The target is a bacterial 3-demethylubiquinone-9 3-methyltransferase domain protein: MNGQRFSAYNGGPEFKFSWGVSFMIHVETQKEVDHYWNALSEGGKELMCGWVEDKFGMVWQVTPNILLELISHKDPIKREKATQAMLKMRKIDISVLKEAVK

The starting design is a 94-residue minibinder: GKKIKVRLYIAPLDDDDGDDDLALLIIEFQLNPNISMFHYFVLPKEDVPEAIANFKEIDLTRPSLPLSPEEVMKKLASGDAERIDVEIDDDDDD

Folding the sequences together gives this model.
């Protein structure tokens, strides 16, 4: 048996060092979003779409469940509107997401 | 054993010039109800069926995600992403 028949594609030496891993924290409320976002971004780096790199270089996604529901919504109009709102955020703002899909 | 929920996401990567052969494979391990771990791979589309069939044997230690958070999240939100749910037994306790 040769498990080497397939391999993940990766960037070579010229590609910036990155781990191909992230951890998602599933939360429900804006208070929980704010709590984890503030804790993880302290000494770290805010990214987009709820992604944040902590001070140790580990990548997290602080993600309210409503975001996942909206970006996979069966109504493609709501899905697109939620997606476009998310693409403009660093920390996720639940009220902005909900307003966008009205 | 304990059962671990795994979800595979497969999305074509491209739309531009020369790299129509590539796909994004994402492996999500649900560690508990509140935390998931995601691994990201870019691989040739022709390799996707074997990767899905043998995902437990993929070398998860290879670093590389040439995509931004925006690019990943757009692919997850697109209508073109395939999702496959799998449960695996965690036999490490056995």

The site has two parts. The binder's third strand pairs through backbone hydrogen bonds with target G20, S22 and M24, while its second helix covers a largely nonpolar patch including target L47, M48, C49, W51, I71, T83, M86 and L87. All structures and changes in binding here are predicted, not measured. Each trial mutates the binder and is compared with the reference, the best design so far.

If we introduce M37R, does binding go down?

Prediction: No, it goes up. In the binder's third strand, methionine lies against target V21 and F23. Arginine keeps the F23 contact, plausibly through its long aliphatic stem, and binder P44 now meets target Y9. These contacts do not clearly explain the gain. M37R enters the reference.

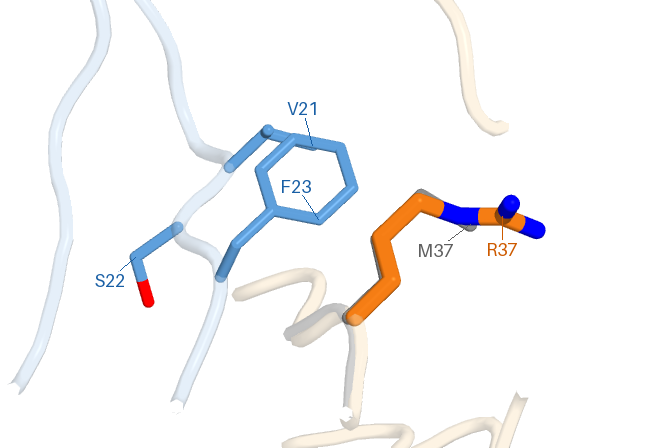
M37R beside target V21, S22 and F23, with the old side chain gray, the new one orange and target residues blue. In every panel, a dashed line is a polar contact in that particular model; some don't hold up in repeat predictions, and the text doesn't count them.

Would you keep the N34H variant or drop it?

Prediction: Either way; binding barely shifts. This loop residue hydrogen-bonds to target H26 backbone to backbone, which histidine does as well as asparagine. Binder L31 loses target F23 at no evident cost. The reference stays.

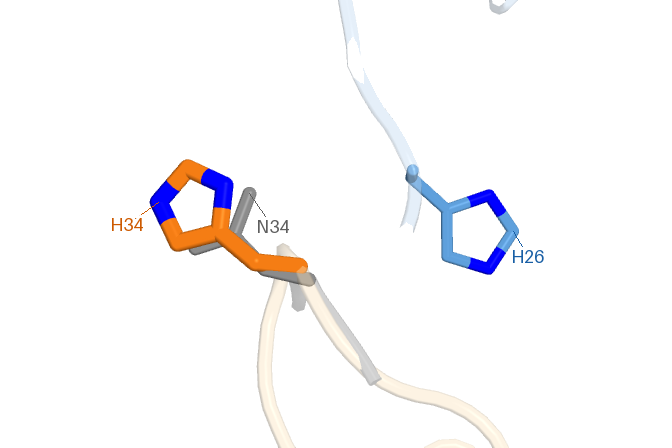
N34H beside target H26.

What happens to affinity with S64G+E70N+V72M?

Prediction: It falls sharply. Loop residue 64 gives up target F15 and only grazes W19 and G20. In the second helix, N70 keeps target L87 but loses M48, while M72 touches W51 as valine did. Binder P44 also leaves target Y9, and binder L31 leaves F23. Thinner packing may be responsible, but no single mutation can be blamed.

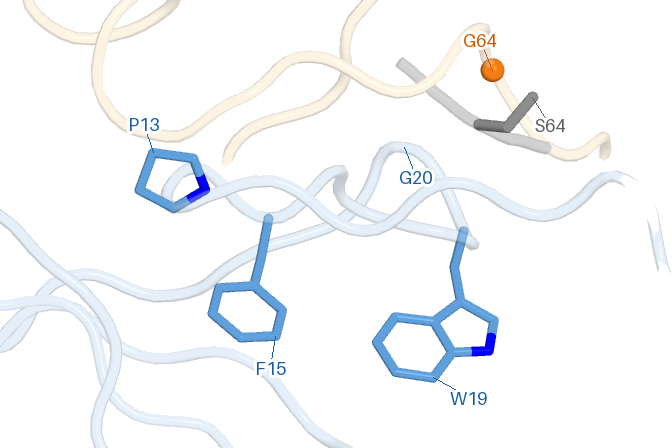
S64G with target P13, F15, W19 and G20.

What is the expected effect of N34V+L67R+P69A?

Prediction: Weaker binding. V34 preserves the backbone bond to target H26, and loop residue 67 makes no lasting contact before or after. In the second helix, replacing proline with alanine at 69 trades target L47 for W19 while keeping W51. The binder shifts, and its P44 and E70 lose target Y9 and L87, so the cost may be spread out.

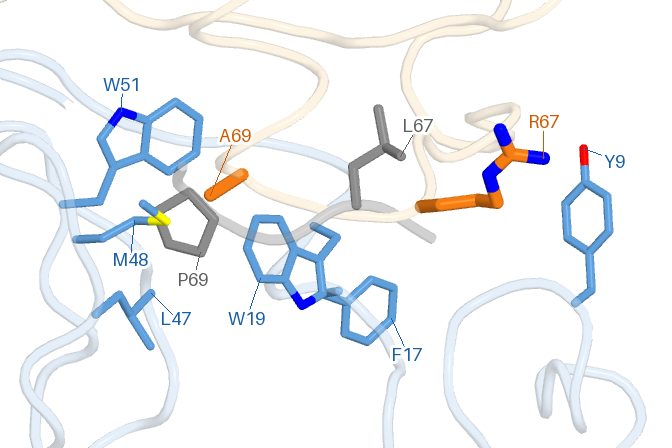
P69A and L67R with target Y9, F17, W19, L47, M48 and W51.

Does binding go down with N34H+K74R+A77G?

Prediction: No, it improves. In the second helix, R74 rests on target L87, where the reference's lysine has no stable contact. A77 packs against target I71 and T83; glycine instead hydrogen-bonds to T83 through its backbone, perhaps because it can approach more closely. H34 keeps the bond to target H26. Binder I35 gains target I25, while the P44 contact with target Y9 and the E70 contact with target L87 disappear.

N34H alone made little difference, which points toward the helix mutations without isolating either. All three are carried forward.

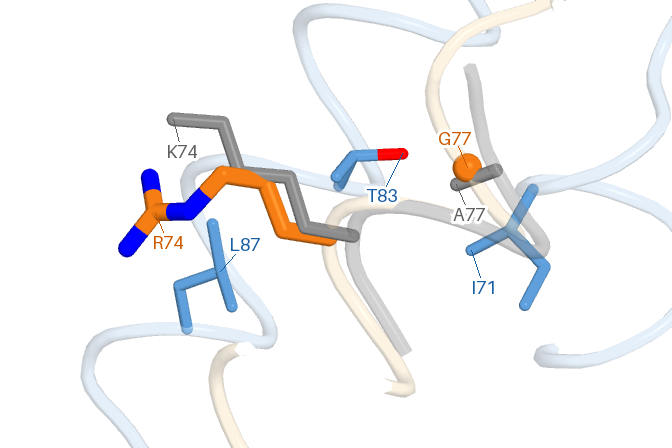
A77G and K74R with target I71, T83 and L87.

Would you keep or drop R37G+L65M+R74K?

Prediction: Drop it; binding suffers badly. Without a side chain, strand residue 37 loses the packing it has in this reference against target V21 and F23. Lysine at 74 still reaches target L87, and loop residue 65 has no firm contact either way. The binder moves and its I35 leaves target I25. Glycine also tends to destabilize strands, making R37G a reasonable but unproven suspect.

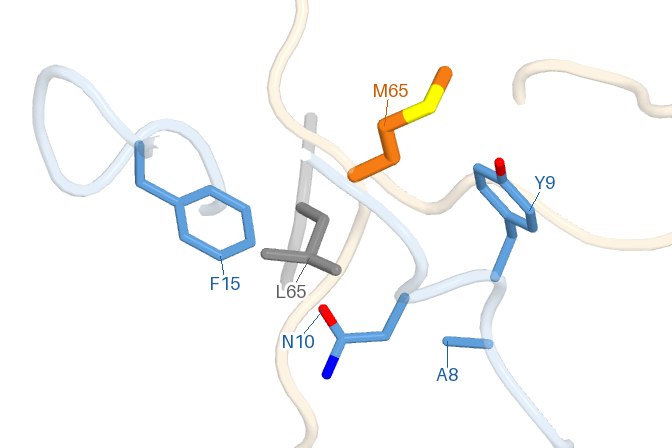
L65M with target A8, Y9, N10 and F15.

What happens to affinity when R83Y is introduced?

Prediction: It holds steady. Arginine in the binder's fourth strand only brushes target S72, and tyrosine finds no regular partner. The binder's placement changes, but there is little to lose at this position. The reference stays.

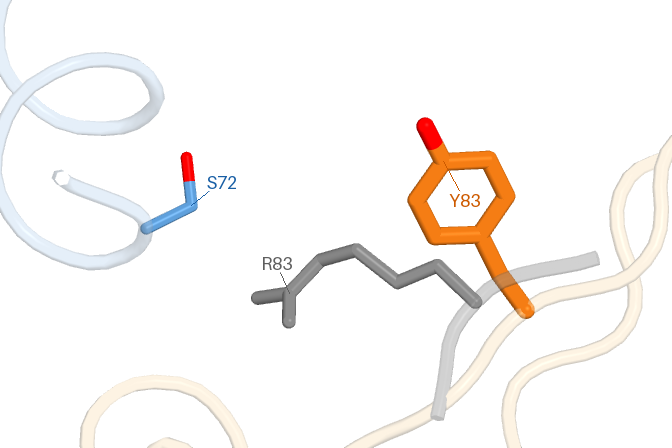
R83Y near target S72.

What effect is L43F expected to have?

Prediction: Essentially none. Although residue 43 belongs to the binder's pairing strand, neither leucine nor phenylalanine stays in contact with the target. The binder shifts, but the added ring finds nothing to cover, and the mutation is left out.

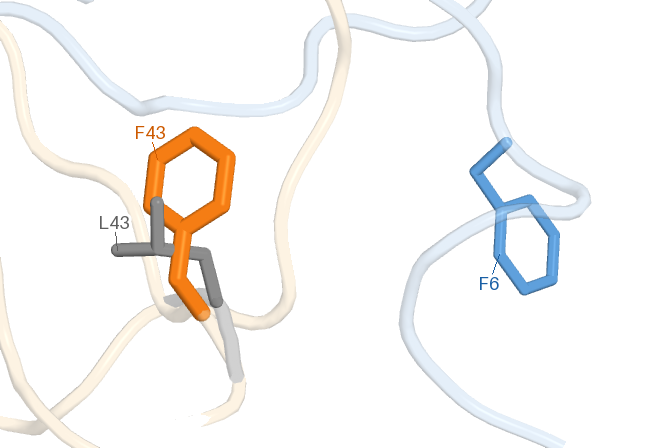
L43F near target F6.

If we introduce P63L, does binding go down?

Prediction: No, it stays about level. The loop proline just skims target W19, whereas leucine packs against G20. An added contact need not bring an advantage, and the reference is unchanged.

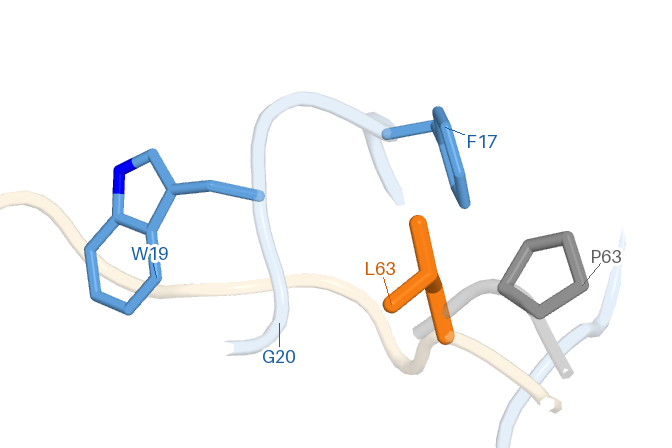
P63L with target F17, W19 and G20.

Is the Y40L variant one to keep or to drop?

Prediction: Drop it; binding suffers. From the third strand, tyrosine packs against target G20, V21, S22 and W51 and hydrogen-bonds to S22 and Q61. Leucine, shorter and without a hydroxyl, retains only the packing and backbone bond at G20. Binder P63 gains target G20, but binder I35 loses target I25. The site appears to suit a broad ring with a polar tip.

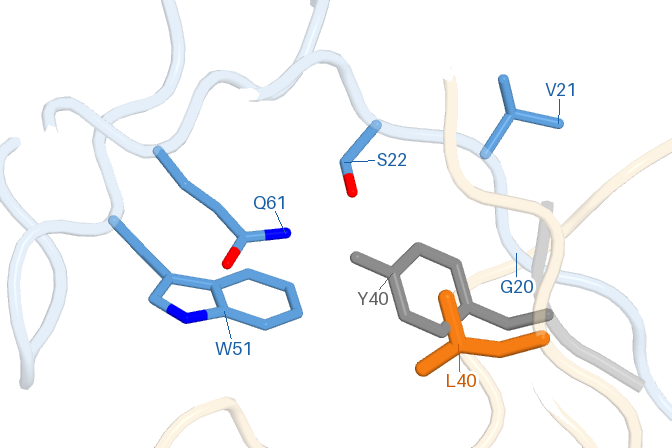
Y40L with target G20, V21, S22, W51 and Q61.

What does L43D do to affinity?

Prediction: It stays much the same. Aspartate, like leucine, makes no lasting target contact, though the binder again shifts. With both a ring and a charge tolerated, this strand position seems to lie outside the working interface. The reference keeps leucine.

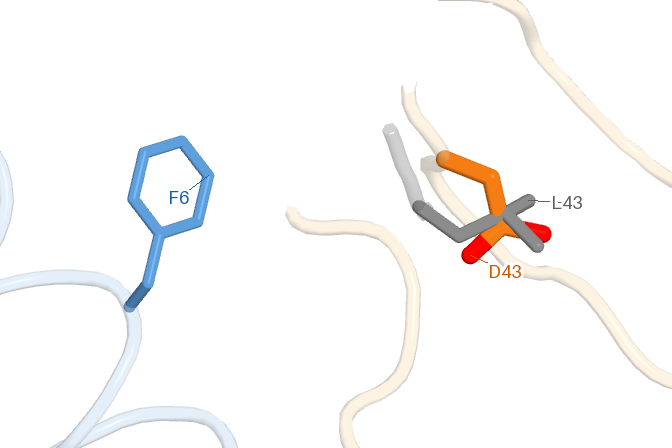
L43D near target F6.

What is the expected effect of S64T+L67Y+L76Y?

Prediction: Much weaker binding. In the loop, T64 hydrogen-bonds to the backbone of target Y9, where serine only grazed S18, W19 and G20, and Y67 comes just within reach of W19. In the second helix, Y76 packs against target L68 and I71, whereas leucine only brushed I71. However, binder Y40 loses target V21 and W51, and binder I35 loses I25. The bulkier residues may gain peripheral contacts at the expense of central ones.

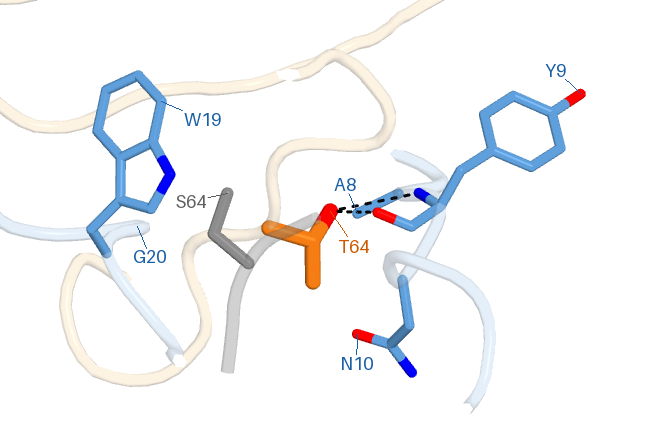
S64T with target A8, Y9, N10, W19 and G20.

Does binding go down with D47R+L76N+R83I?

Prediction: Yes, it drops steeply. Residue 47, in the binder's first helix, has no stable target contact with either charge. N76 skims target I71 as leucine did, I83 gives up a faint touch on target S72, and binder I35 loses target I25. These small changes do not account for so large a fall.

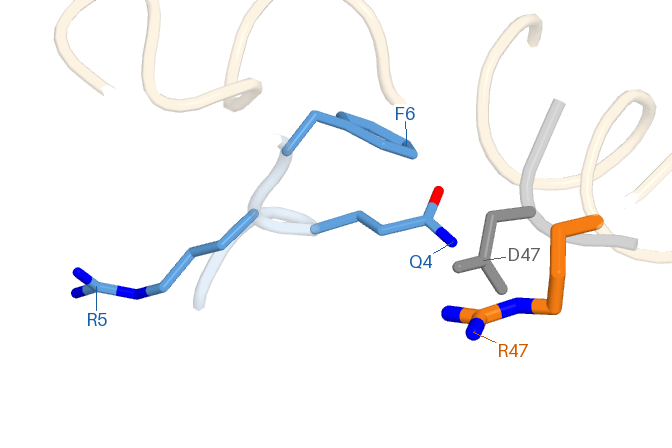
D47R near target Q4, R5 and F6.

Would you keep or drop H39F+V42I+A81V?

Prediction: Drop it; binding weakens. In the third strand, F39 lies against target V21 just as histidine does, and I42 loses valine's slight touch on target Y9. Loop residue 81 has no regular contact in either form, and binder I35 loses target I25. The extra nonpolar bulk adds no packing, though the cause of the decline is unclear.

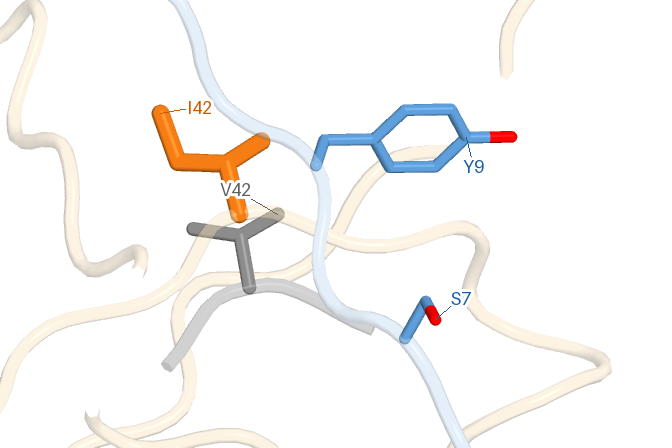
V42I near target S7 and Y9.

What happens to affinity with P63A?

Prediction: It rises. Alanine packs against target G20, where proline only skimmed W19, and the binder settles into a new position. Leucine also reached G20 without benefit, so that contact alone is not the explanation. A small residue free of proline's ring constraint may let the loop sit better. P63A joins the reference.

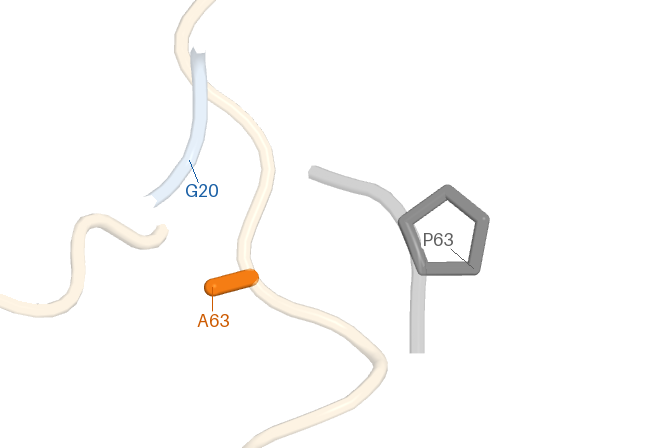
P63A beside target G20, with the old binder laid onto the new pose.

What effect on binding is expected from Y40K?

Prediction: Binding is diminished. Lysine keeps the backbone pairing with target G20, packs against G20 and W51, and hydrogen-bonds to S22 and the W19 backbone. It lacks tyrosine's packing on V21 and S22 and its bond to Q61, and binder R37 loses target V21. A flexible chain with a polar end seems only a partial substitute for the ring.

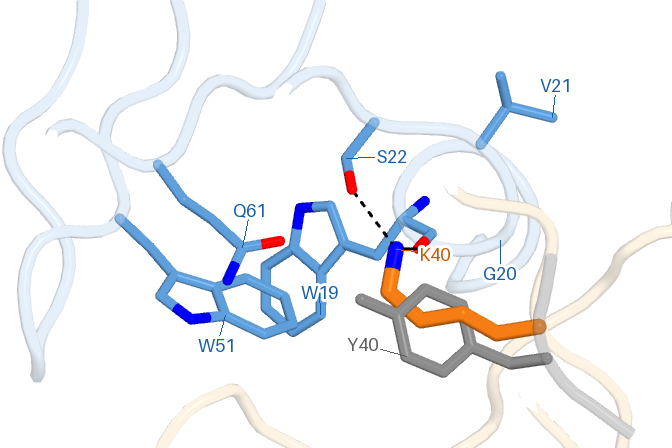
Y40K with target W19, G20, V21, S22, W51 and Q61.

If we introduce R37L+S64R+L65V, does binding go down?

Prediction: Yes, it drops. In this reference, binder L65 rests on target W19 and W51; the shorter valine only grazes F15, K16 and F17. R64 loses serine's light touch on target W19 and G20, and binder A63 leaves G20. On the strand, L37 keeps target F23 but not V21. The loop's retreat from the tryptophans is a plausible cause, though the mutations cannot be separated.

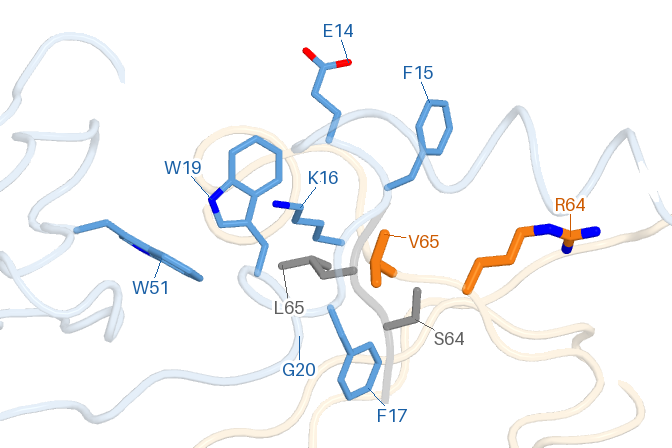
L65V and S64R with target E14, F15, K16, F17, W19, G20 and W51.

With A63 now in the reference, would you keep or drop Y40L?

Prediction: Drop it; binding suffers heavily. Leucine retains only the backbone bond to target G20, with none of tyrosine's packing or its bonds to S22 and Q61. Binder I35 again loses target I25. A loss in both backgrounds supports the inference that strand pairing cannot make up for this side chain.

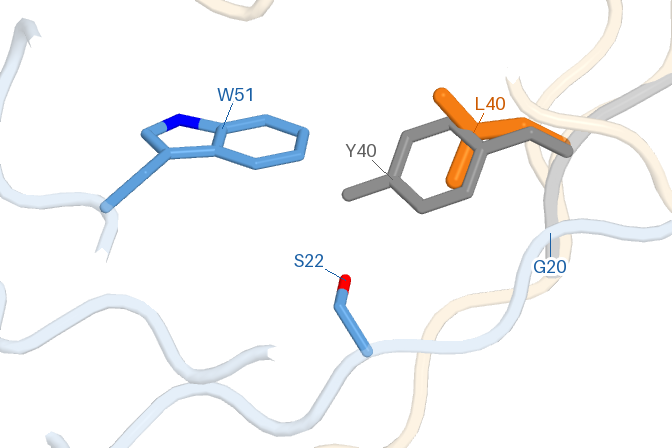
Y40L with target G20, S22 and W51, with the old binder laid onto the new pose.

What happens to affinity when M73Q is introduced?

Prediction: It holds steady. In the second helix, methionine packs against target C49, W51 and M86. Glutamine, similar in length but polar, keeps C49 and M86. Losing W51 may matter little because other binder residues also cover it. The reference keeps methionine.

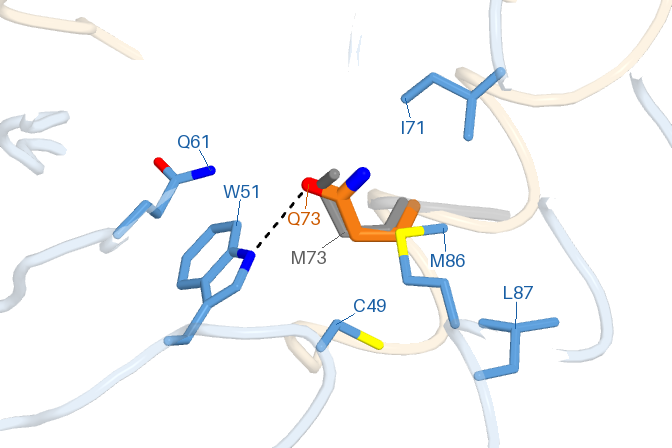
M73Q with target C49, W51, Q61, I71, M86 and L87.

The best design overall carries N34H+M37R+P63A+K74R+A77G. It is predicted to bind far better than the start, with a confidently modelled interface: GKKIKVRLYIAPLDDDDGDDDLALLIIEFQLNPHISRFHYFVLPKEDVPEAIANFKEIDLTRASLPLSPEEVMRKLGSGDAERIDVEIDDDDDD

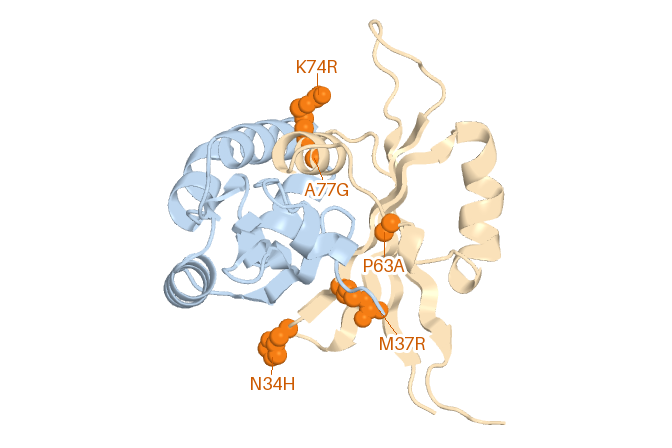
The final complex, with the target pale blue, the binder pale orange and side chains that differ from the start shown as orange spheres.

For this target, the predictions favor a paired strand, with binder residues 34, 36, 38 and 40 making backbone bonds to target H26, M24, S22 and G20. Tyrosine at 40 is the clearest side-chain preference, combining packing on target W51 with hydrogen bonds to S22 and Q61; leucine and lysine both fall short. Arginine suits position 37 over target V21 and F23, with binder I35 and F38 covering target I25 and M24.

In the loop, they favor a small alanine at 63 against target G20, and probably leucine at 65 against W19 and W51. Along the helix, binder P69, V72 and M73 cover target W51, although 73 also accepts glutamine. R74 on target L87 and G77 against T83 are favored as part of a combination. Positions 43 and 83 offer little with the residues tried.

The predictions argue against replacing Y40 and, less certainly because those mutations came in groups, against glycine at 37, changes at S64 or L76, and peripheral bulk that disturbs the central packing.